Engineer: The target is a DUF433 domain-containing protein from Chloroflexota: MIEKATRMSEVTVLSIDTIVSDPKIRSGRPIIAGTTLMVQDVAAHHIYRKYTPEELAAQLQLSLAQVFAALAYYYDHKDEIDAQIEENDRLIREAKEKGFGQRHPPVLR

The starting nanobody, numbered sequentially along its chain, is: EVQLVESGGGLVQAGGSLRLSCVASGITFSLYYAAWYRQPPGNERDWVATIELDKPTYADSVKGRFTVSRDNAKNTLYLQMNSLEPEDTATYYCWDQGRLIWGQGTLVTVSS

The two are predicted to dock like this:
């Protein structure tokens, strides 16, 4: 829709370039530009750990614009990011069990 | 290749202090979701402390004596250990949840 230039000549698309993918960082998972902080982790902490956007900005040394961009990207790509969160939780459990047999609670979920 | 390298272990008298470091090498990375574990001789690895964002949590056995912290500029996680007891003798390991990796450990021996 947005990229139909002739029908959209009255509309100037303003972009936010805060969320990026770099294959050298976090296996290309969505991150906040200039950091290694993944959208999935910002979203998981807001949704499941109940951090407010203001708390996340303070704790991660981010602007509110960066936090809200990550949350906006999450809700626009919810199925993808939720799958990444679930995969990460599985990998965490496997890495801890495979190595050590420890009884440490999961950090997320 | 990303690695976690612990250092700062050694022999210390009971009541003494040590500071452990865990440096993430390779790609620049902040240790926002990381933990310290320890494995006493002949025992399983036990959780010691976690830092999640800037929120630390501690095992009951170390509360008030140990402090976990992080220096983002150096990509380093710290464990300040005070009032050490012989029961704190263990190999201490760093866990990086963001990369799903363990360090190789640093030995702490607390003598009477």
């Amino acid at each position: 829709m947005i990229e139909k230039a002739t029908r959209m000549s009255e509309v100037t698309v303003l972009s936010i370039d805060t969320i990026v993918s770099d294959p050298k960082i976090r296996s290309g998972r969505p991150i906040i530009a200039g950091t290694t902080l993944m959208v999935q982790d910002v979203a998981a902490h807001h949704i499941y750990r109940k951090y407010t956007p203001e708390e996340l900005a303070a704790q991660l040394q981010l602007s509110l614009a960066q936090v809200f961009a990550a949350l906006a990207y999450y809700y626009d790509h919810k199925d993808e990011i939720d799958a990444q969160i679930e995969e990460n939780d599985r990998l965490i459990r496997e890495a801890k069990e495979k190595g050590f047999g420890q009884r440490h609670p999961p950090v997320l979920r | 290749e990303v690695q976690l390298v612990e250092s700062g272990g050694g022999l210390v008298q009971a009541g003494g202090s040590l500071r452990l470091s865990c440096v993430a090498s390779g790609i620049t990375f902040s240790l926002y979701y990381a933990a310290w574990y320890r494995q006493p001789p002949g025992n399983e690895r036990d959780w010691v402390a976690t830092i999640e964002l800037d929120k630390p949590t501690y095992a009951d056995s170390v509360k008030g004596r140990f402090t976990v912290s992080r220096d983002n500029a150096k990509n380093t996680l710290y464990l300040q250990m005070n009032s050490l007891e012989p029961e704190d003798t263990a190999t201490y390991y760093c866990w990086d949840q963001g990369r799903l990796i363990w360090g190789q450990g640093t030995l702490v021996t607390v003598s009477s």

Analyst: All structures and binding outcomes here are computed predictions, not assay results.

Engineer: Should I prioritize p.Thr28Ile in CDR1 with p.Asp54His in CDR2 when choosing binders to make?

Analyst: No, predicted binding falls sharply. In the starting binder, Thr28 only grazes target Thr36, while Asp54 rests against target Gln59 and hydrogen-bonds to it through its own backbone. The variant has no reliable pose, so neither substitution can be singled out.

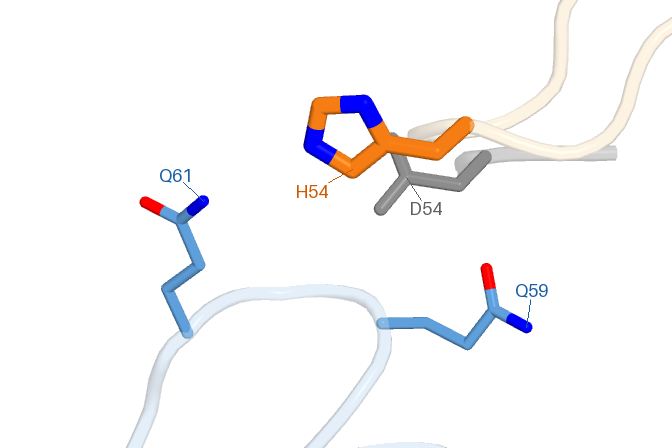
p.Asp54His overlaid on the earlier pose near Gln59 and Gln61, with the old side chain gray, the new one orange and target residues blue. Dashes in these pictures mark polar contacts in a single prediction; the text goes by what most predictions agree on, which may be fewer bonds.

Engineer: Is the interaction likely to be reinforced by p.Tyr32Leu in CDR1?

Analyst: No, it is predicted to stay about the same. Tyr32 lies against target Leu37 and Leu60. Leucine keeps Leu60 and trades Leu37 for target Asp41 and His45, while binder Leu31 also reaches Leu60. Another hydrophobic side chain apparently serves here. The starting design remains the running best.

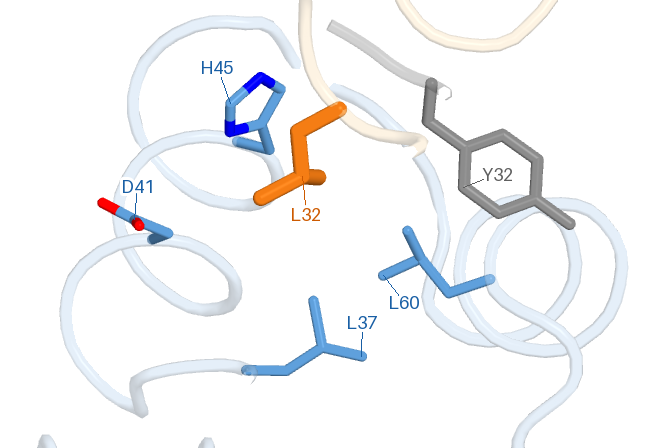
p.Tyr32Leu, with the old binder overlaid on the new pose, near target Leu37, Asp41, His45 and Leu60.

Engineer: Label p.Leu53Glu in CDR2 as a gain, loss or neutral for binding.

Analyst: A large predicted loss. Leu53 nestles against target Tyr51, Gln59 and Leu60, and with glutamate no dependable pose emerges. Burying a charge on this largely nonpolar patch probably costs too much.

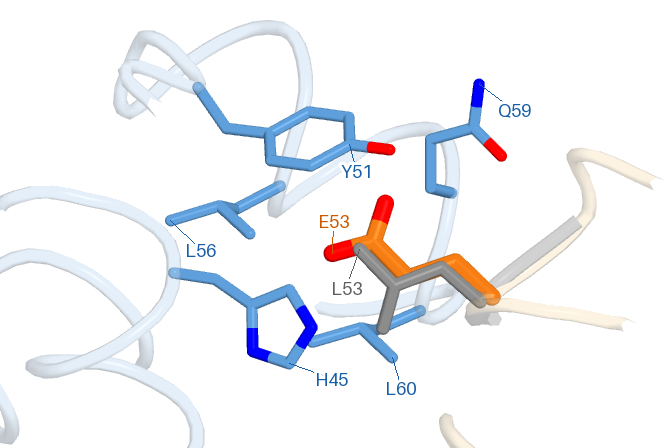
p.Leu53Glu overlaid on the earlier pose near target Tyr51, Leu56, Gln59 and Leu60.

Engineer: Is binding enhanced by p.Tyr32Phe and p.Asp54Gly, together with p.Leu100Ile in CDR3?

Analyst: No, predicted binding is diminished. The original residues touch target Leu37 and Leu60, Gln59, and Leu91 and Ile92, respectively. Isoleucine branches closer to the backbone than leucine and might fit the Leu91 helix differently, but the pose is uncertain and the effects can't be separated.

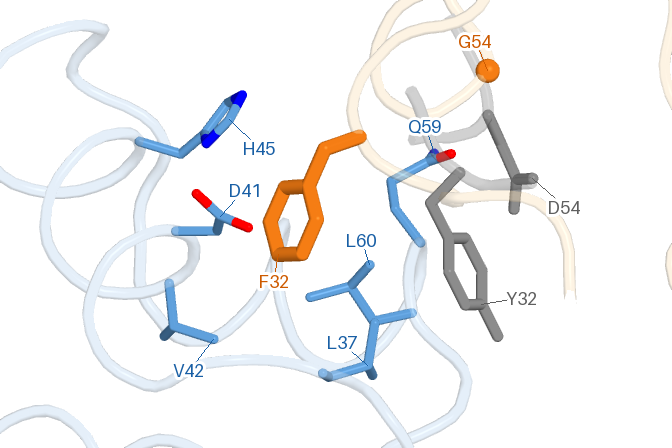
p.Tyr32Phe and p.Asp54Gly near target Leu37, His45, Gln59 and Leu60.

Engineer: How do p.Leu53Tyr and p.Asp54Asn alter the interaction?

Analyst: The modelled interaction is greatly diminished. Both original residues lie against target Gln59, and the variant finds no convincing placement. Tyrosine may be too bulky for the leucine's niche, though the asparagine could contribute.

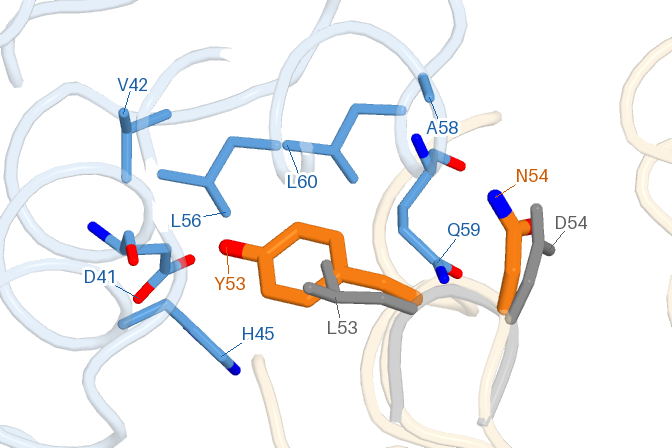
p.Leu53Tyr and p.Asp54Asn overlaid on the earlier pose near target His45, Leu56, Gln59 and Leu60.

Engineer: Should I prioritize p.Thr50Pro with p.Glu52Thr, both in CDR2?

Analyst: No, expected binding drops steeply. Thr50 has no consistent target contact, but Glu52 hydrogen-bonds to target His45 and forms a salt bridge with target Arg49. Threonine lacks that reach and charge, and proline could distort the binder's strand. With no trustworthy pose, either could be responsible.

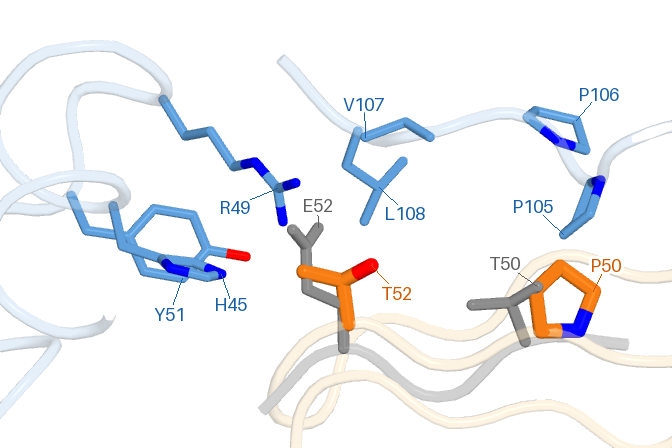
p.Thr50Pro and p.Glu52Thr near target His45, Arg49 and Tyr51.

Engineer: Is p.Arg99Asn in CDR3 likely to reinforce the interaction?

Analyst: No, the prediction leaves it much as is. Both side chains only brush target Arg26. The pose shifts, letting binder Arg45 hydrogen-bond to the backbone of target Lys96 and binder Tyr93 meet target Phe100, but without net benefit. The starting design is still the running best.

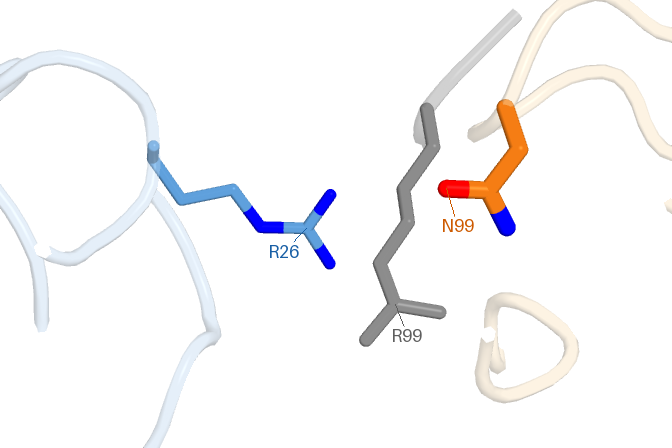
p.Arg99Asn beside target Arg26.

Engineer: Gain, loss or neutral for p.Glu52Ser?

Analyst: A large predicted loss, with no reliable pose. This time position 52 changes alone. Serine is short and uncharged, so the result suggests that glutamate's links to target His45 and Arg49 help anchor the binder.

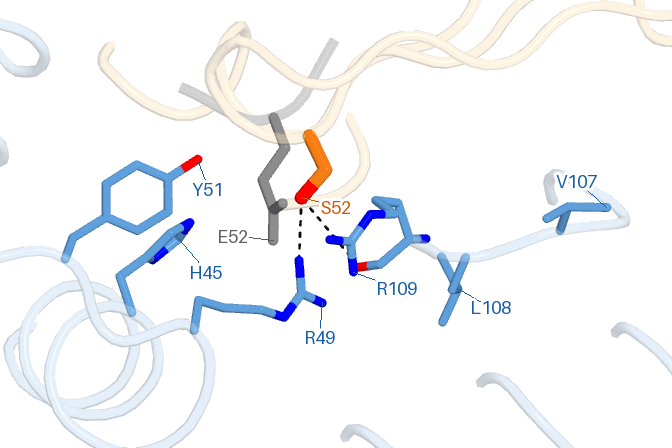
p.Glu52Ser near target His45, Arg49 and Tyr51.

Engineer: Is binding enhanced by p.Tyr32Arg, p.Thr50Asp and p.Leu53Ser together?

Analyst: No, it is predicted to be much weaker. Tyr32 and Leu53 both cover target Leu60, while Thr50 makes no lasting contact. Putting charged and small polar groups in place of that cover plausibly hurts, but the placement is unresolved and no single cause is isolated.

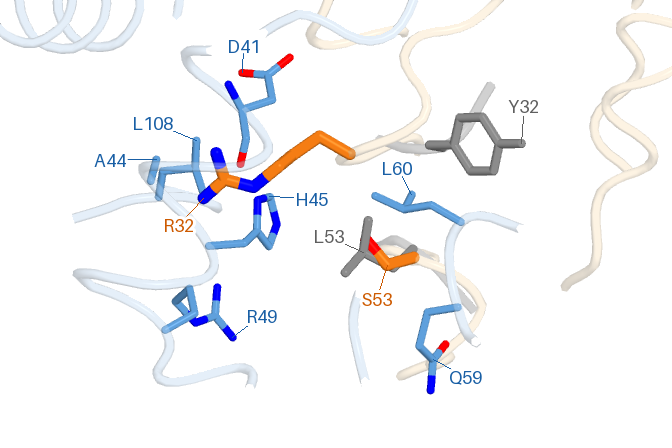
p.Tyr32Arg and p.Leu53Ser overlaid on the earlier pose near target Asp41, His45, Gln59 and Leu60.

Engineer: State how p.Leu53Tyr with p.Asp54Tyr alters the interaction.

Analyst: The computed interaction is greatly diminished, and no credible pose remains. Two large rings may crowd the surface around target Gln59 and Leu60. Tyrosine at 53 has now fared badly with different neighbors, which casts suspicion on it without testing it alone.

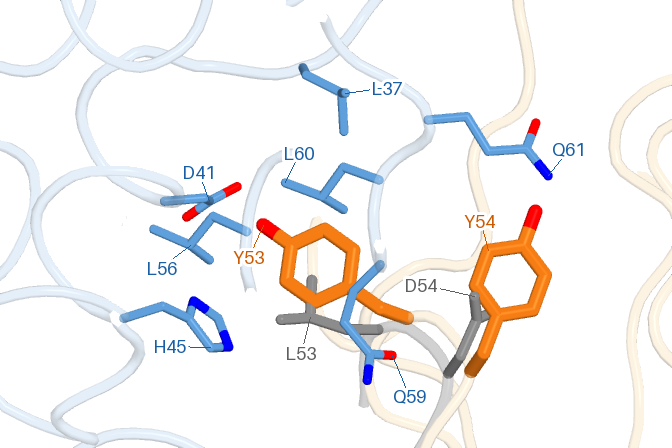
p.Leu53Tyr and p.Asp54Tyr overlaid on the earlier pose near target Leu56, Gln59, Leu60 and Gln61.

Engineer: Should I prioritize the combination of p.Phe29Leu in CDR1, p.Tyr32Phe and p.Arg99Asn?

Analyst: Yes, predicted binding rises, and this becomes the running best. In a shifted pose, Phe32 keeps target Leu37 and Leu60 and adds Asp41, Val42 and His45. Losing the hydroxyl may let the ring settle further in. Binder Leu31 reaches Leu60, and Asn99 hydrogen-bonds to target Arg26. Position 29 has no stable contact before or after. Although p.Arg99Asn alone was neutral, the credit here belongs to the combination.

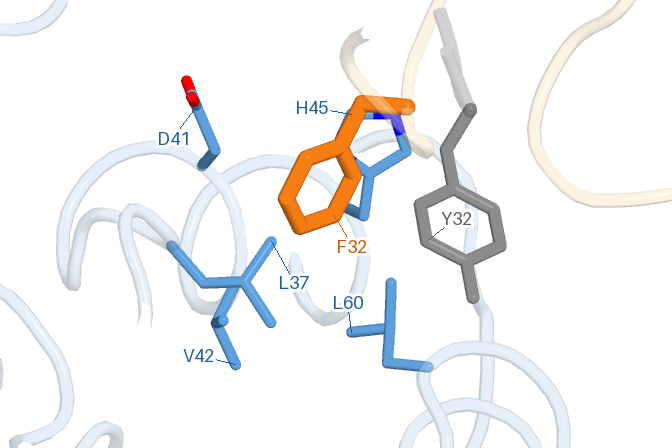
p.Tyr32Phe, with the old binder overlaid on the new pose, near target Leu37, Asp41, Val42, His45 and Leu60.

Engineer: Are p.Gln97Glu and p.Leu100Met in CDR3 likely to reinforce the interaction?

Analyst: Yes, the prediction has it reinforced, and both carry forward. Glu97 touches target Ile92 as glutamine did. Met100 retains target Leu91 and Ile92 but gives up Ala95. In the framework, Tyr37 now meets target Lys96, and Trp102 hydrogen-bonds to that lysine's backbone. Flexible methionine may help the binder seat against this helix, but the two substitutions aren't separated.

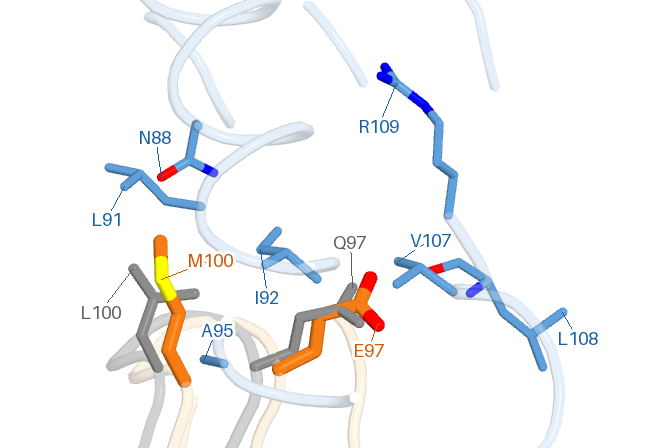
p.Gln97Glu and p.Leu100Met near target Asn88, Leu91, Ile92 and Ala95.

Engineer: How would you label p.Leu31Pro in CDR1?

Analyst: A predicted gain, giving a new running best. Leu31 touches target Leu60, whereas proline touches both Leu60 and Leu37. Its compact nonpolar ring seems to suit those leucines, and it may also stiffen the loop beside binder Phe32.

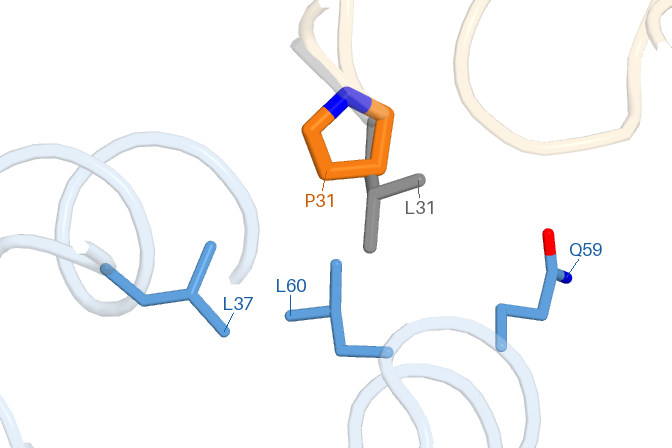
p.Leu31Pro near target Leu37, Gln59 and Leu60.

Engineer: Is binding enhanced by p.Asp54Gly on its own?

Analyst: Yes, modelled binding is enhanced, and the glycine is kept. Asp54 hydrogen-bonds to target Gln59 through backbone and side chain, while glycine hardly reaches it. Binder Leu53 gains target His45 and binder Phe32 registers contact with target Leu37, though Glu52 loses its packing against target Arg49. The contacts don't fully explain the gain. Glycine may relax the turn in a way that histidine, asparagine and tyrosine cannot.

Both p.Asp54Gly and p.Tyr32Phe were in the fourth step's weaker variant. That points toward p.Leu100Ile there, although the background differs.

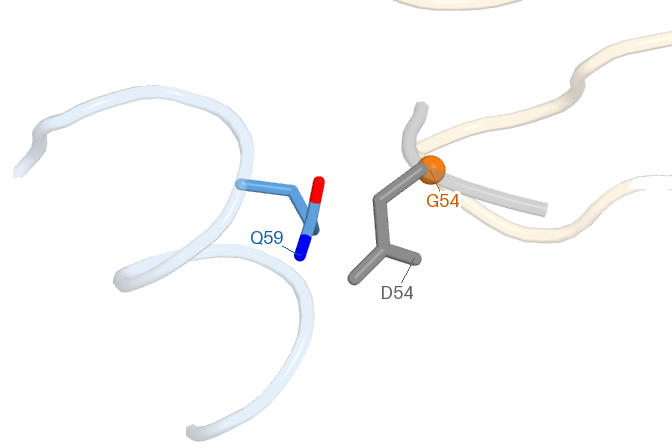
p.Asp54Gly beside target Gln59.

Engineer: What does p.Glu52Phe do to the interaction?

Analyst: It greatly diminishes it in the prediction, so the running best stands. Glu52 forms the salt bridge with target Arg49 and now also hydrogen-bonds to target Tyr51. Phenylalanine lies against target His45, Arg49 and Tyr51 but makes none of those polar bonds. Binder Arg45 also loses its bond to target Lys96, and Leu53 its contact with His45. As with serine, the missing carboxylate is the likely cause, and bulk doesn't replace it.

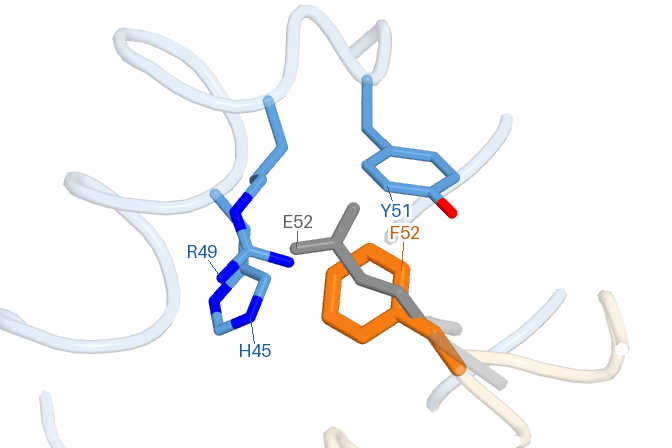
p.Glu52Phe near target His45, Arg49 and Tyr51.

Engineer: Should I prioritize p.Phe32His with p.Gly98Lys in CDR3?

Analyst: No, predicted binding falls sharply, leaving no dependable pose. Histidine puts a more polar ring where Phe32 meets target Leu37, Val42 and Leu60. Lysine adds bulk and positive charge where Gly98 skims target Arg26. Either could be at fault.

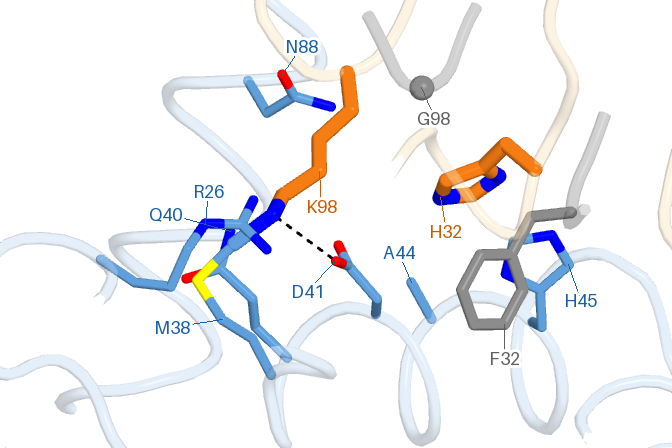
p.Phe32His and p.Gly98Lys near target Arg26, Asp41 and His45.

Engineer: Which design comes out best overall?

Analyst: The one carrying p.Phe29Leu, p.Leu31Pro, p.Tyr32Phe, p.Asp54Gly, p.Gln97Glu, p.Arg99Asn and p.Leu100Met. It is predicted to bind far better than the start, with a confidently modelled interface: EVQLVESGGGLVQAGGSLRLSCVASGITLSPFYAAWYRQPPGNERDWVATIELGKPTYADSVKGRFTVSRDNAKNTLYLQMNSLEPEDTATYYCWDEGNMIWGQGTLVTVSS

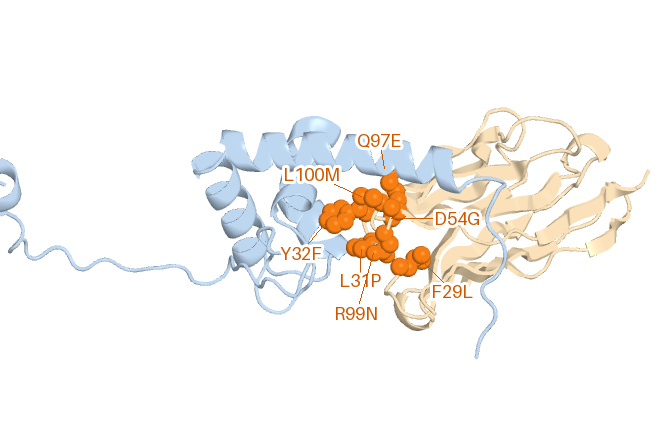
The whole final complex, with the target pale blue, the binder pale orange and side chains that differ from the start as orange spheres.

Engineer: What does this target want from a binder?

Analyst: The predictions favor nonpolar cover over target Leu37, Val42, Leu56 and Leu60, supplied by binder Pro31, Phe32 and Leu53. Next to that, they favor glutamate at 52 to pair with target Arg49 and hydrogen-bond to target Tyr51, and glycine at 54. Binder Lys55 adds a salt bridge to target Glu55, though it was never varied.

On the target helix bearing Leu91, Ile92, Ala95 and Lys96, the favored design places Trp95, Glu97 and a flexible, hydrophobic Met100. Its unvaried framework residues Tyr37, Gln39, Arg45, Tyr93 and Trp102 gather around target Lys96 and Phe100.

The clearest things to avoid are losing the carboxylate at 52 and putting one at 53. On evidence from combined substitutions only, the predictions also disfavor arginine or histidine at 32, serine or tyrosine at 53, bulky rings at 54, lysine at 98 and isoleucine at 100.